The target is the CRISPR system Cms protein Csm2 from Clostridium, or possibly one domain of it: MNNSNRWDDSEKYLKYFSEIILKITSLREGYDVYIDECKKYAQYLKREKVTTSQIRKIYSDIMNAETAMDLKRLRPRLAYIAGKNGKNYGIISLINILDEGIKNLEVSDNEEEKKSLKEFIETIVAYRKYYGDNT

The starting binder is a nanobody (VHH): QVQLVESGGGLVQAGGSLRLSCVVSGSISKRYIMGWYRQAPGKQRELVAAITSSGGELYVDSVKGRFTISKDNAKKTVYLQMNSLKPEDTADYFCNLLQGGRRSGNVWGQGTQVTVSS

This is the structural model for those sequences.
Amino acid sequence: MNNSNRWDDSEKYLKYFSEIILKITSLREGYDVYIDECKKYAQYLKREKVTTSQIRKIYSDIMNAETAMDLKRLRPRLAYIAGKNGKNYGIISLINILDEGIKNLEVSDNEEEKKSLKEFIETIVAYRKYYGDNT
Amino acid sequence: QVQLVESGGGLVQAGGSLRLSCVVSGSISKRYIMGWYRQAPGKQRELVAAITSSGGELYVDSVKGRFTISKDNAKKTVYLQMNSLKPEDTADYFCNLLQGGRRSGNVWGQGTQVTVSS
């Protein structure tokens, strides 16, 4: 895959996931399509050599957060991870999706939005593990 | 109070084209996903294509390359261009709006029938 296709794929995932990440608990008829897209994204992350272990560290931080402000306070930590992994398109892609989602969280602790964000990262970890580890 | 009105359905021969429109009345949040769904008799309603407020597009495999979703923000309208139509595309087509935040909700139109004859 050439460089423009990798960049185009990352942009398409950002445009879709950054909008749906806070709305997942409202899906009905579109849920299976969302899951299929998550599977494709996990395959993309595998191709970009993002490991299950790397995603689980981010997953743990998100799951330990209780409030919308707890999640918003993760934004500098996510930026640090992106800076440490600045040449990994997959890590940058995942961080961009999460950062945009967190930026858009209601400060008043919207439970559906928090649950959706946690469901997203849980689903990505699950399918990345499903497709197996990079060594 | 947001309402969606679909139009553009009809009877068409296999291989033909139709363009569906979905006009939104009322206020839309800045962040949304709009989609076209379809429901054939006796089947569950299924997603066909979606477009996000940021312009992201998603298509199910059965329509990729044949259908195109687009939007016109000034007209508050979402379109579905359907080309190379097949009898299995026959269904009621519904527009859907998914919003978050204070306007969170899932809004449906009343549908427009597409019939593709062989």

The site is mostly helical. Target Glu19 meets the binder's CDR1 and CDR2, while target Tyr16, Ile20 and Val33 offer nonpolar surface. CDR3 rests against target Lys23, and binder framework residues Tyr37, Arg45 and Trp108 gather around target Glu29, in a loop.

Numbering runs sequentially along each chain rather than by an antibody scheme. All structures and outcomes here are computed, and none comes from an experiment.

## Trial 1: S54D

Binder Ser54, in CDR2, hydrogen-bonds to the backbone of target Lys15. With aspartate there, predicted affinity decreases sharply. No reliable pose emerges, perhaps because aspartate cannot donate that bond and brings negative charge close to target Glu19.

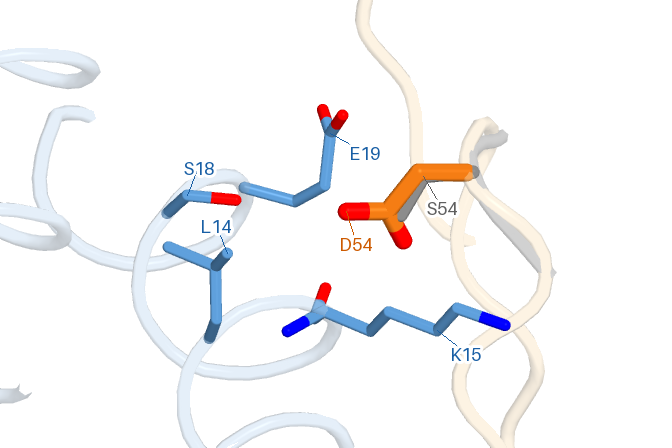
S54D laid onto the baseline pose, with the old side chain gray, the new one orange, and target Leu14, Lys15, Ser18 and Glu19 blue. These views use one predicted model apiece and draw its polar contacts as dashes; the description keeps to bonds found in a majority of the models.

## Trial 2: S53Y

Next door in CDR2, Ser53 hydrogen-bonds to target Glu19. Its replacement by tyrosine comes out behind in the prediction. The ring finds no lasting contact, and binder Arg31 loses its salt bridge to target Glu100. Tyrosine probably holds its hydroxyl too far out to stand in for serine.

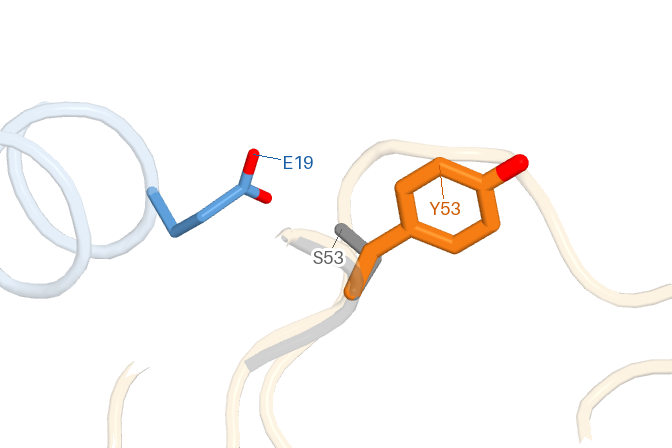
S53Y beside target Glu19.

## Trial 3: L58F

Framework Leu58, which lies against target Tyr16, Val33 and Glu37, becomes phenylalanine. Predicted binding is much weaker, and the binder cannot be placed with confidence. Both side chains are hydrophobic, so the ring's size or shape is the likelier problem.

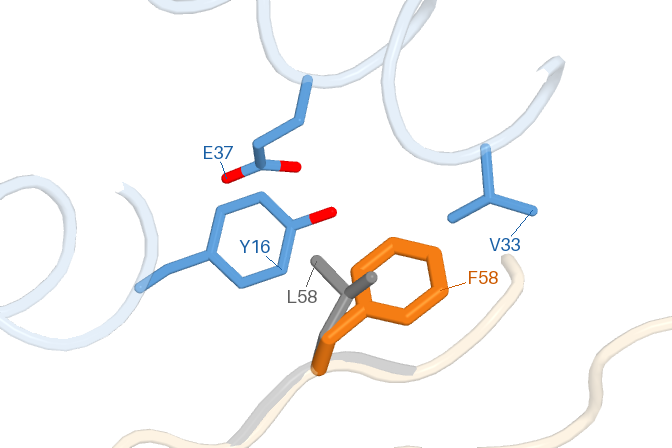
L58F overlaid on the baseline pose, with target Tyr16, Val33 and Glu37.

## Trial 4: R31S

In CDR1, Arg31 forms salt bridges with target Glu19 and Glu100 and leans on target Asn104. When it becomes serine, predicted affinity increases, and R31S joins the baseline.

Ser31 hydrogen-bonds to target Glu19 and Lys23. In CDR3, Leu98 gains contact with target Ser26, and the Gly101 backbone gains a hydrogen bond to target Glu113. A small hydroxyl that both donates and accepts may suit the neighboring acid and base better than a long cation does, while letting CDR3 settle closer.

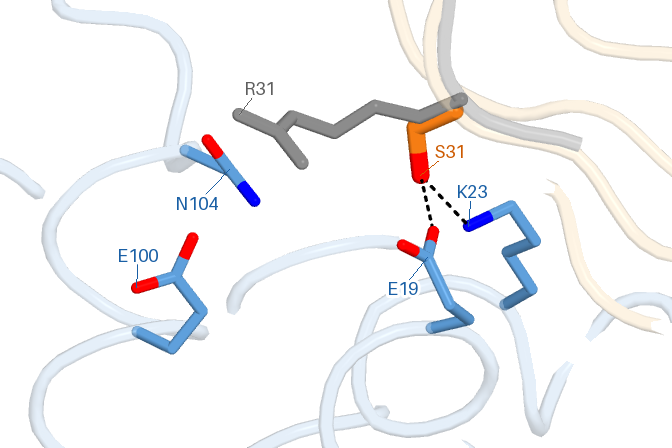
R31S among target Glu19, Lys23, Glu100 and Asn104.

## Trial 5: G100R

Gly100 of CDR3 only grazes target Lys23 and Glu113. An arginine here is expected to reduce affinity greatly. It does make salt bridges with target Glu106 and Glu113 and a hydrogen bond to the backbone of target Asn104, but binder Gly101 loses its bond to Glu113. The new contacts alone do not explain the result; the loop may need glycine's conformational freedom.

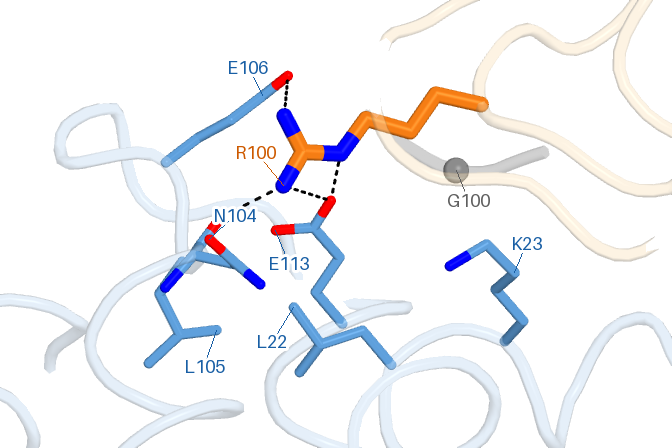
G100R with target Leu22, Lys23, Asn104, Leu105, Glu106 and Glu113.

## Trial 6: S54T

In the current baseline, binder Ser54 bonds to the backbone of target Lys15 and also presses against target Glu19. Threonine comes out far behind in the prediction. The pose shifts, leaving Thr54 just brushing those partners. Binder Thr52 loses its contacts with target Lys15 and Tyr16, and binder Leu58 leaves target Val33. Together with S54D, this suggests a tight spot that needs a very small hydrogen-bond donor.

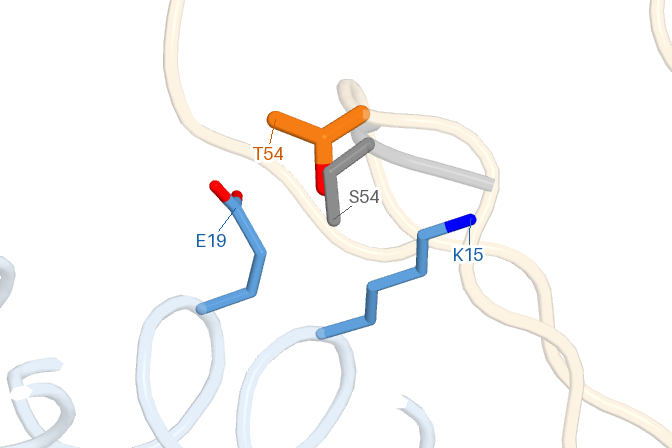
S54T next to target Lys15 and Glu19.

## Trial 7: L58Y

This mutation puts tyrosine where framework Leu58 meets target Tyr16, Val33 and Glu37. Predicted affinity decreases steeply, with no dependable pose. Both aromatics fare alike, which suggests that this helical surface accommodates leucine better than a broad, rigid ring.

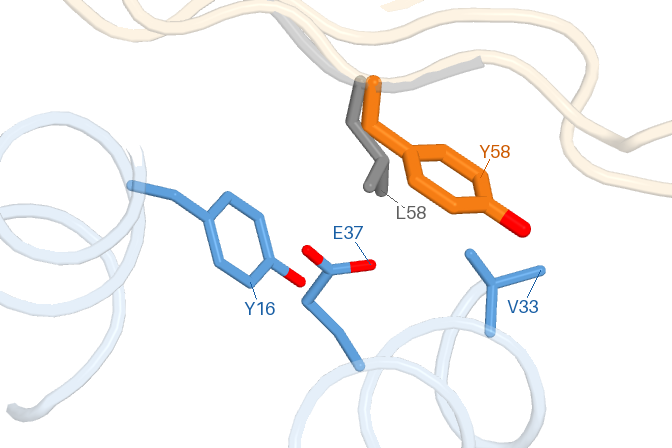
L58Y superimposed on the baseline pose, near target Tyr16, Val33 and Glu37.

## Trial 8: S104N

Binder Ser104, in CDR3, makes only glancing contact with target Ser26. Changing it to asparagine leaves predicted binding far weaker and the pose uncertain. So slight a contact does not explain the loss, though an effect on loop shape is possible.

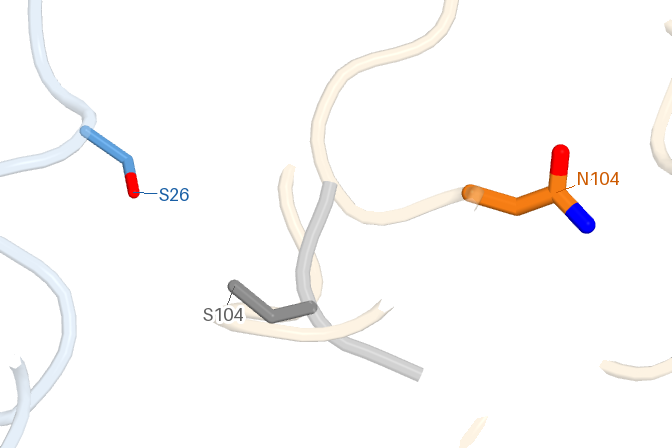
S104N placed on the baseline pose, beside target Ser26.

## Trial 9: S31E

Glutamate replaces the CDR1 serine that hydrogen-bonds to target Glu19 and Lys23. The mutation is expected to reduce affinity severely, and no convincing complex forms. Repulsion from Glu19 may outweigh any attraction to Lys23. Serine has now done better here than a long side chain of either charge.

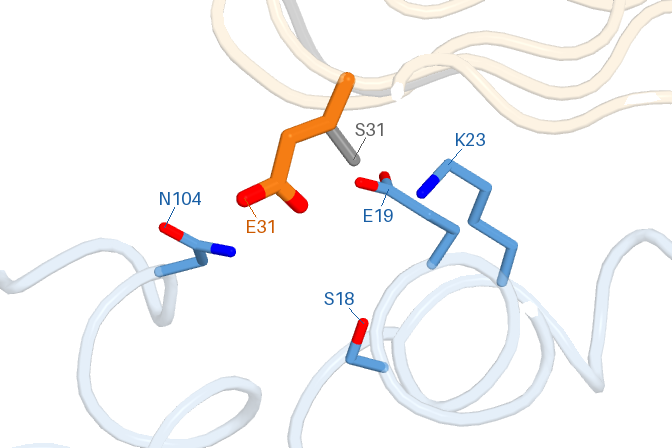
S31E laid onto the baseline pose, with target Ser18, Glu19, Lys23 and Asn104.

## Trial 10: R102S

Arg102 in CDR3 forms a salt bridge with target Glu106. Shortening it to serine brings a large decrease in predicted affinity. There is no trustworthy pose to inspect, but giving up a positive charge beside this acidic target loop is a plausible cause.

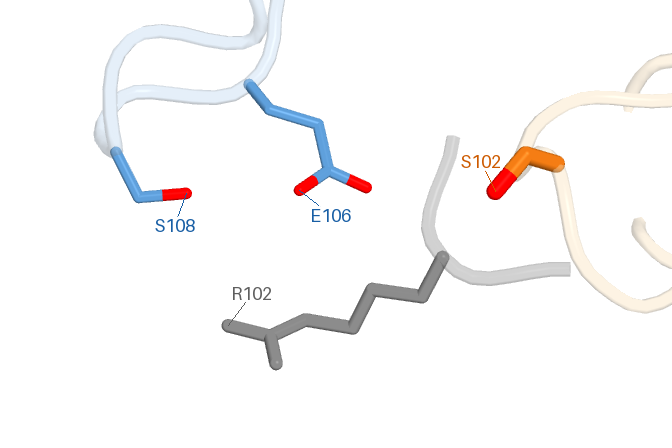
R102S overlaid on the baseline pose, with target Glu106 and Ser108.

## Trial 11: Y32Q

Tyr32 of CDR1, in marginal contact with target Glu19 and Lys23, becomes glutamine. The variant falls far behind in the prediction, and its placement is unresolved. Direct contacts offer little explanation; the ring might instead support the binder's own loops.

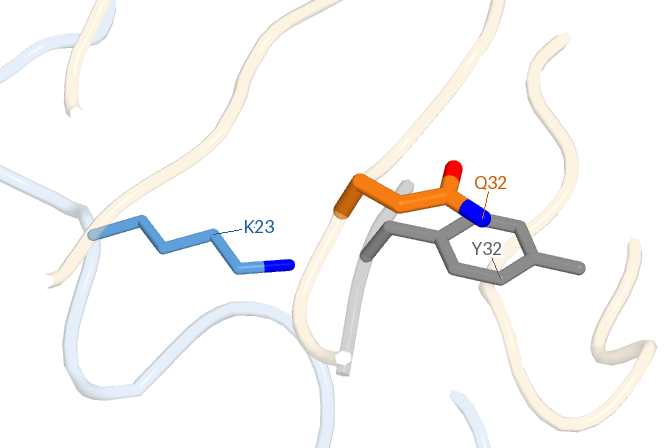
Y32Q near target Lys23.

## Trial 12: L98T

Leu98 in CDR3 nestles against target Lys23, Ser26 and Leu27. With threonine in its place, predicted binding is much weaker and no clear pose appears. A shorter, more polar side chain probably cannot cover Leu27 and the aliphatic stem of Lys23 as leucine does.

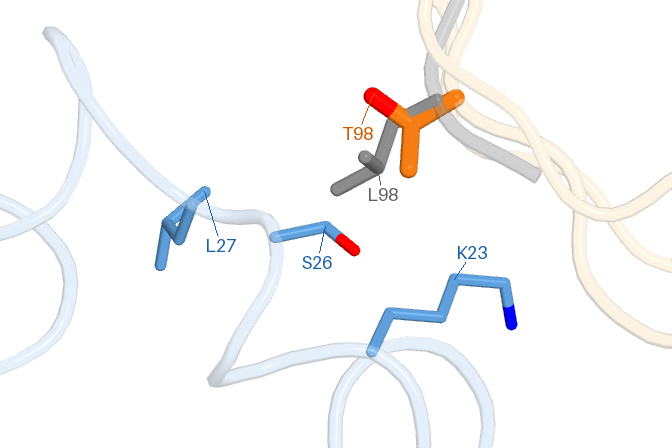
L98T set on the baseline pose, with target Lys23, Ser26 and Leu27.

## Trial 13: T52I

Thr52 in CDR2 hydrogen-bonds to the backbone of target Lys15 and sits against target Tyr16 and Glu19. Swapping it for isoleucine is expected to reduce affinity substantially. The binding mode becomes uncertain, likely because isoleucine keeps the branching but trades the bonding hydroxyl for extra hydrocarbon.

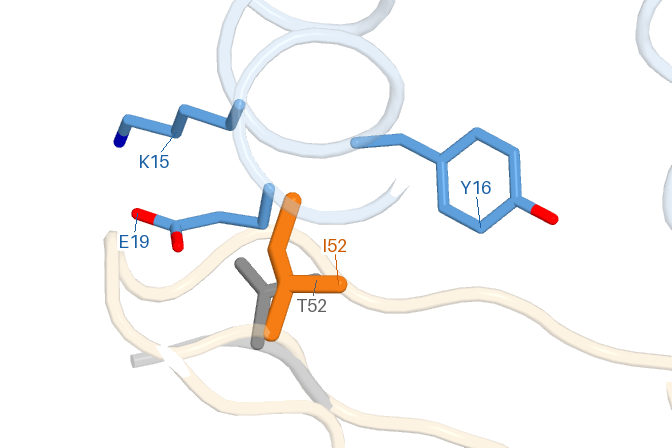
T52I superimposed on the baseline pose, with target Lys15, Tyr16 and Glu19.

## Trial 14: I33V

Ile33 in CDR1 contacts target Glu19 and Ile20, and valine trims it by one carbon. This variant comes out ahead in the prediction, so the baseline now carries R31S and I33V. Val33 touches the same target residues, so no new partner accounts for the gain. The smaller side chain may relieve crowding while keeping the hydrophobic contact with Ile20.

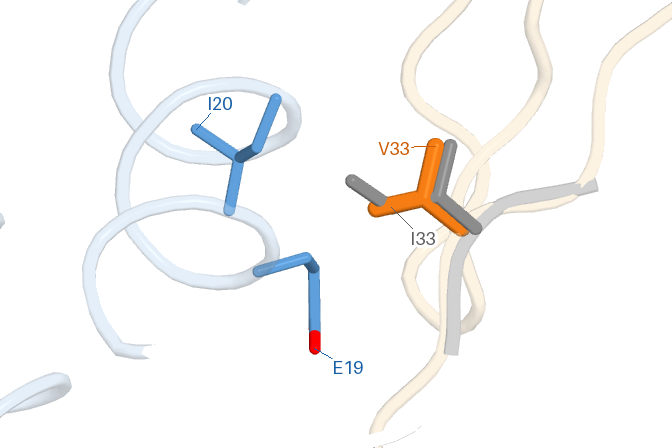
I33V against target Glu19 and Ile20.

## Trial 15: S53T

Binder Ser53, hydrogen-bonded to target Glu19, becomes threonine. Predicted affinity decreases markedly. Thr53 keeps the bond, but binder Ser54 loses both the hydrogen bond and the packing it has with Glu19 in the baseline, and framework Arg45 loses its salt bridge to target Glu29. The added methyl may disturb how the binder seats. As with tyrosine, having a hydroxyl does not seem to be enough.

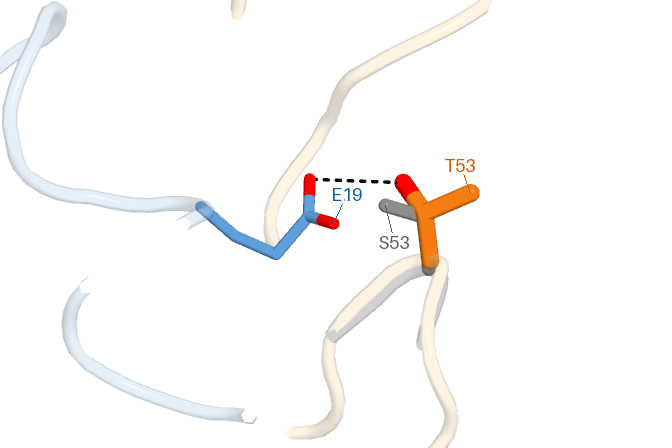
S53T alongside target Glu19.

## Trial 16: L98M

Methionine replaces CDR3 Leu98, which rests on target Lys23, Ser26 and Leu27. Predicted binding is far weaker, without a well-defined pose. Since both a shorter polar residue and a longer, flexible hydrophobic one lose, the fit probably depends on leucine's particular shape.

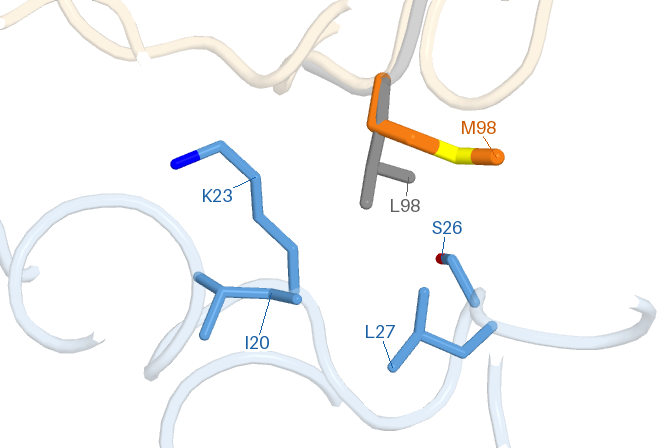
L98M laid onto the baseline pose, with target Ile20, Lys23, Ser26 and Leu27.

## The final design and what the target wants

The best design carries R31S and I33V, has a confidently modelled interface, and comes out far ahead of the start in the prediction: QVQLVESGGGLVQAGGSLRLSCVVSGSISKSYVMGWYRQAPGKQRELVAAITSSGGELYVDSVKGRFTISKDNAKKTVYLQMNSLKPEDTADYFCNLLQGGRRSGNVWGQGTQVTVSS

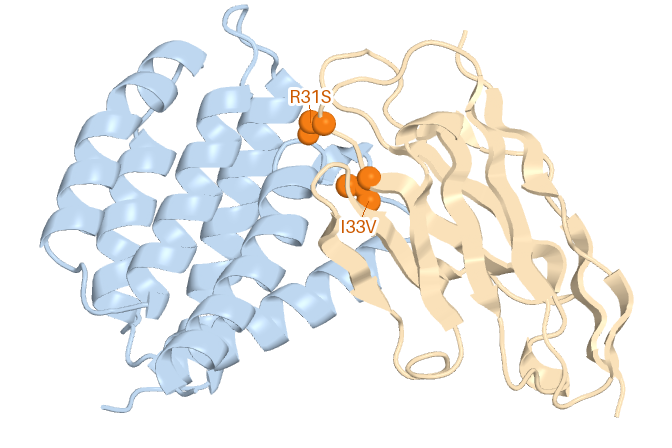
The whole final complex, with the target pale blue, the binder pale orange, and binder Ser31 and Val33 as orange spheres.

The predictions favor small hydroxyl side chains around target Glu19. Binder Ser31, Ser53 and Ser54 all hydrogen-bond to it, Ser31 also reaches target Lys23, and Thr52 and Ser54 hold the backbone of target Lys15. Beside this cluster they favor compact aliphatic residues: valine at binder position 33 against target Ile20, leucine at 58 against target Tyr16 and Val33, and leucine at 98 against target Lys23 and Leu27.

In CDR3, Gly101 bonds through its backbone to target Glu113, and Asn106 bonds to the backbone of target Ser26. Neither is varied in these trials, nor are the framework residues around target Glu29, so their preferences remain open.

The predictions argue against acidic residues at binder positions 31 and 54, added bulk at 52 to 54, aromatics at 58, and threonine or methionine at 98. They also favor keeping binder Tyr32, Gly100, Arg102 and Ser104, even though these are not among the main contacts of the final interface.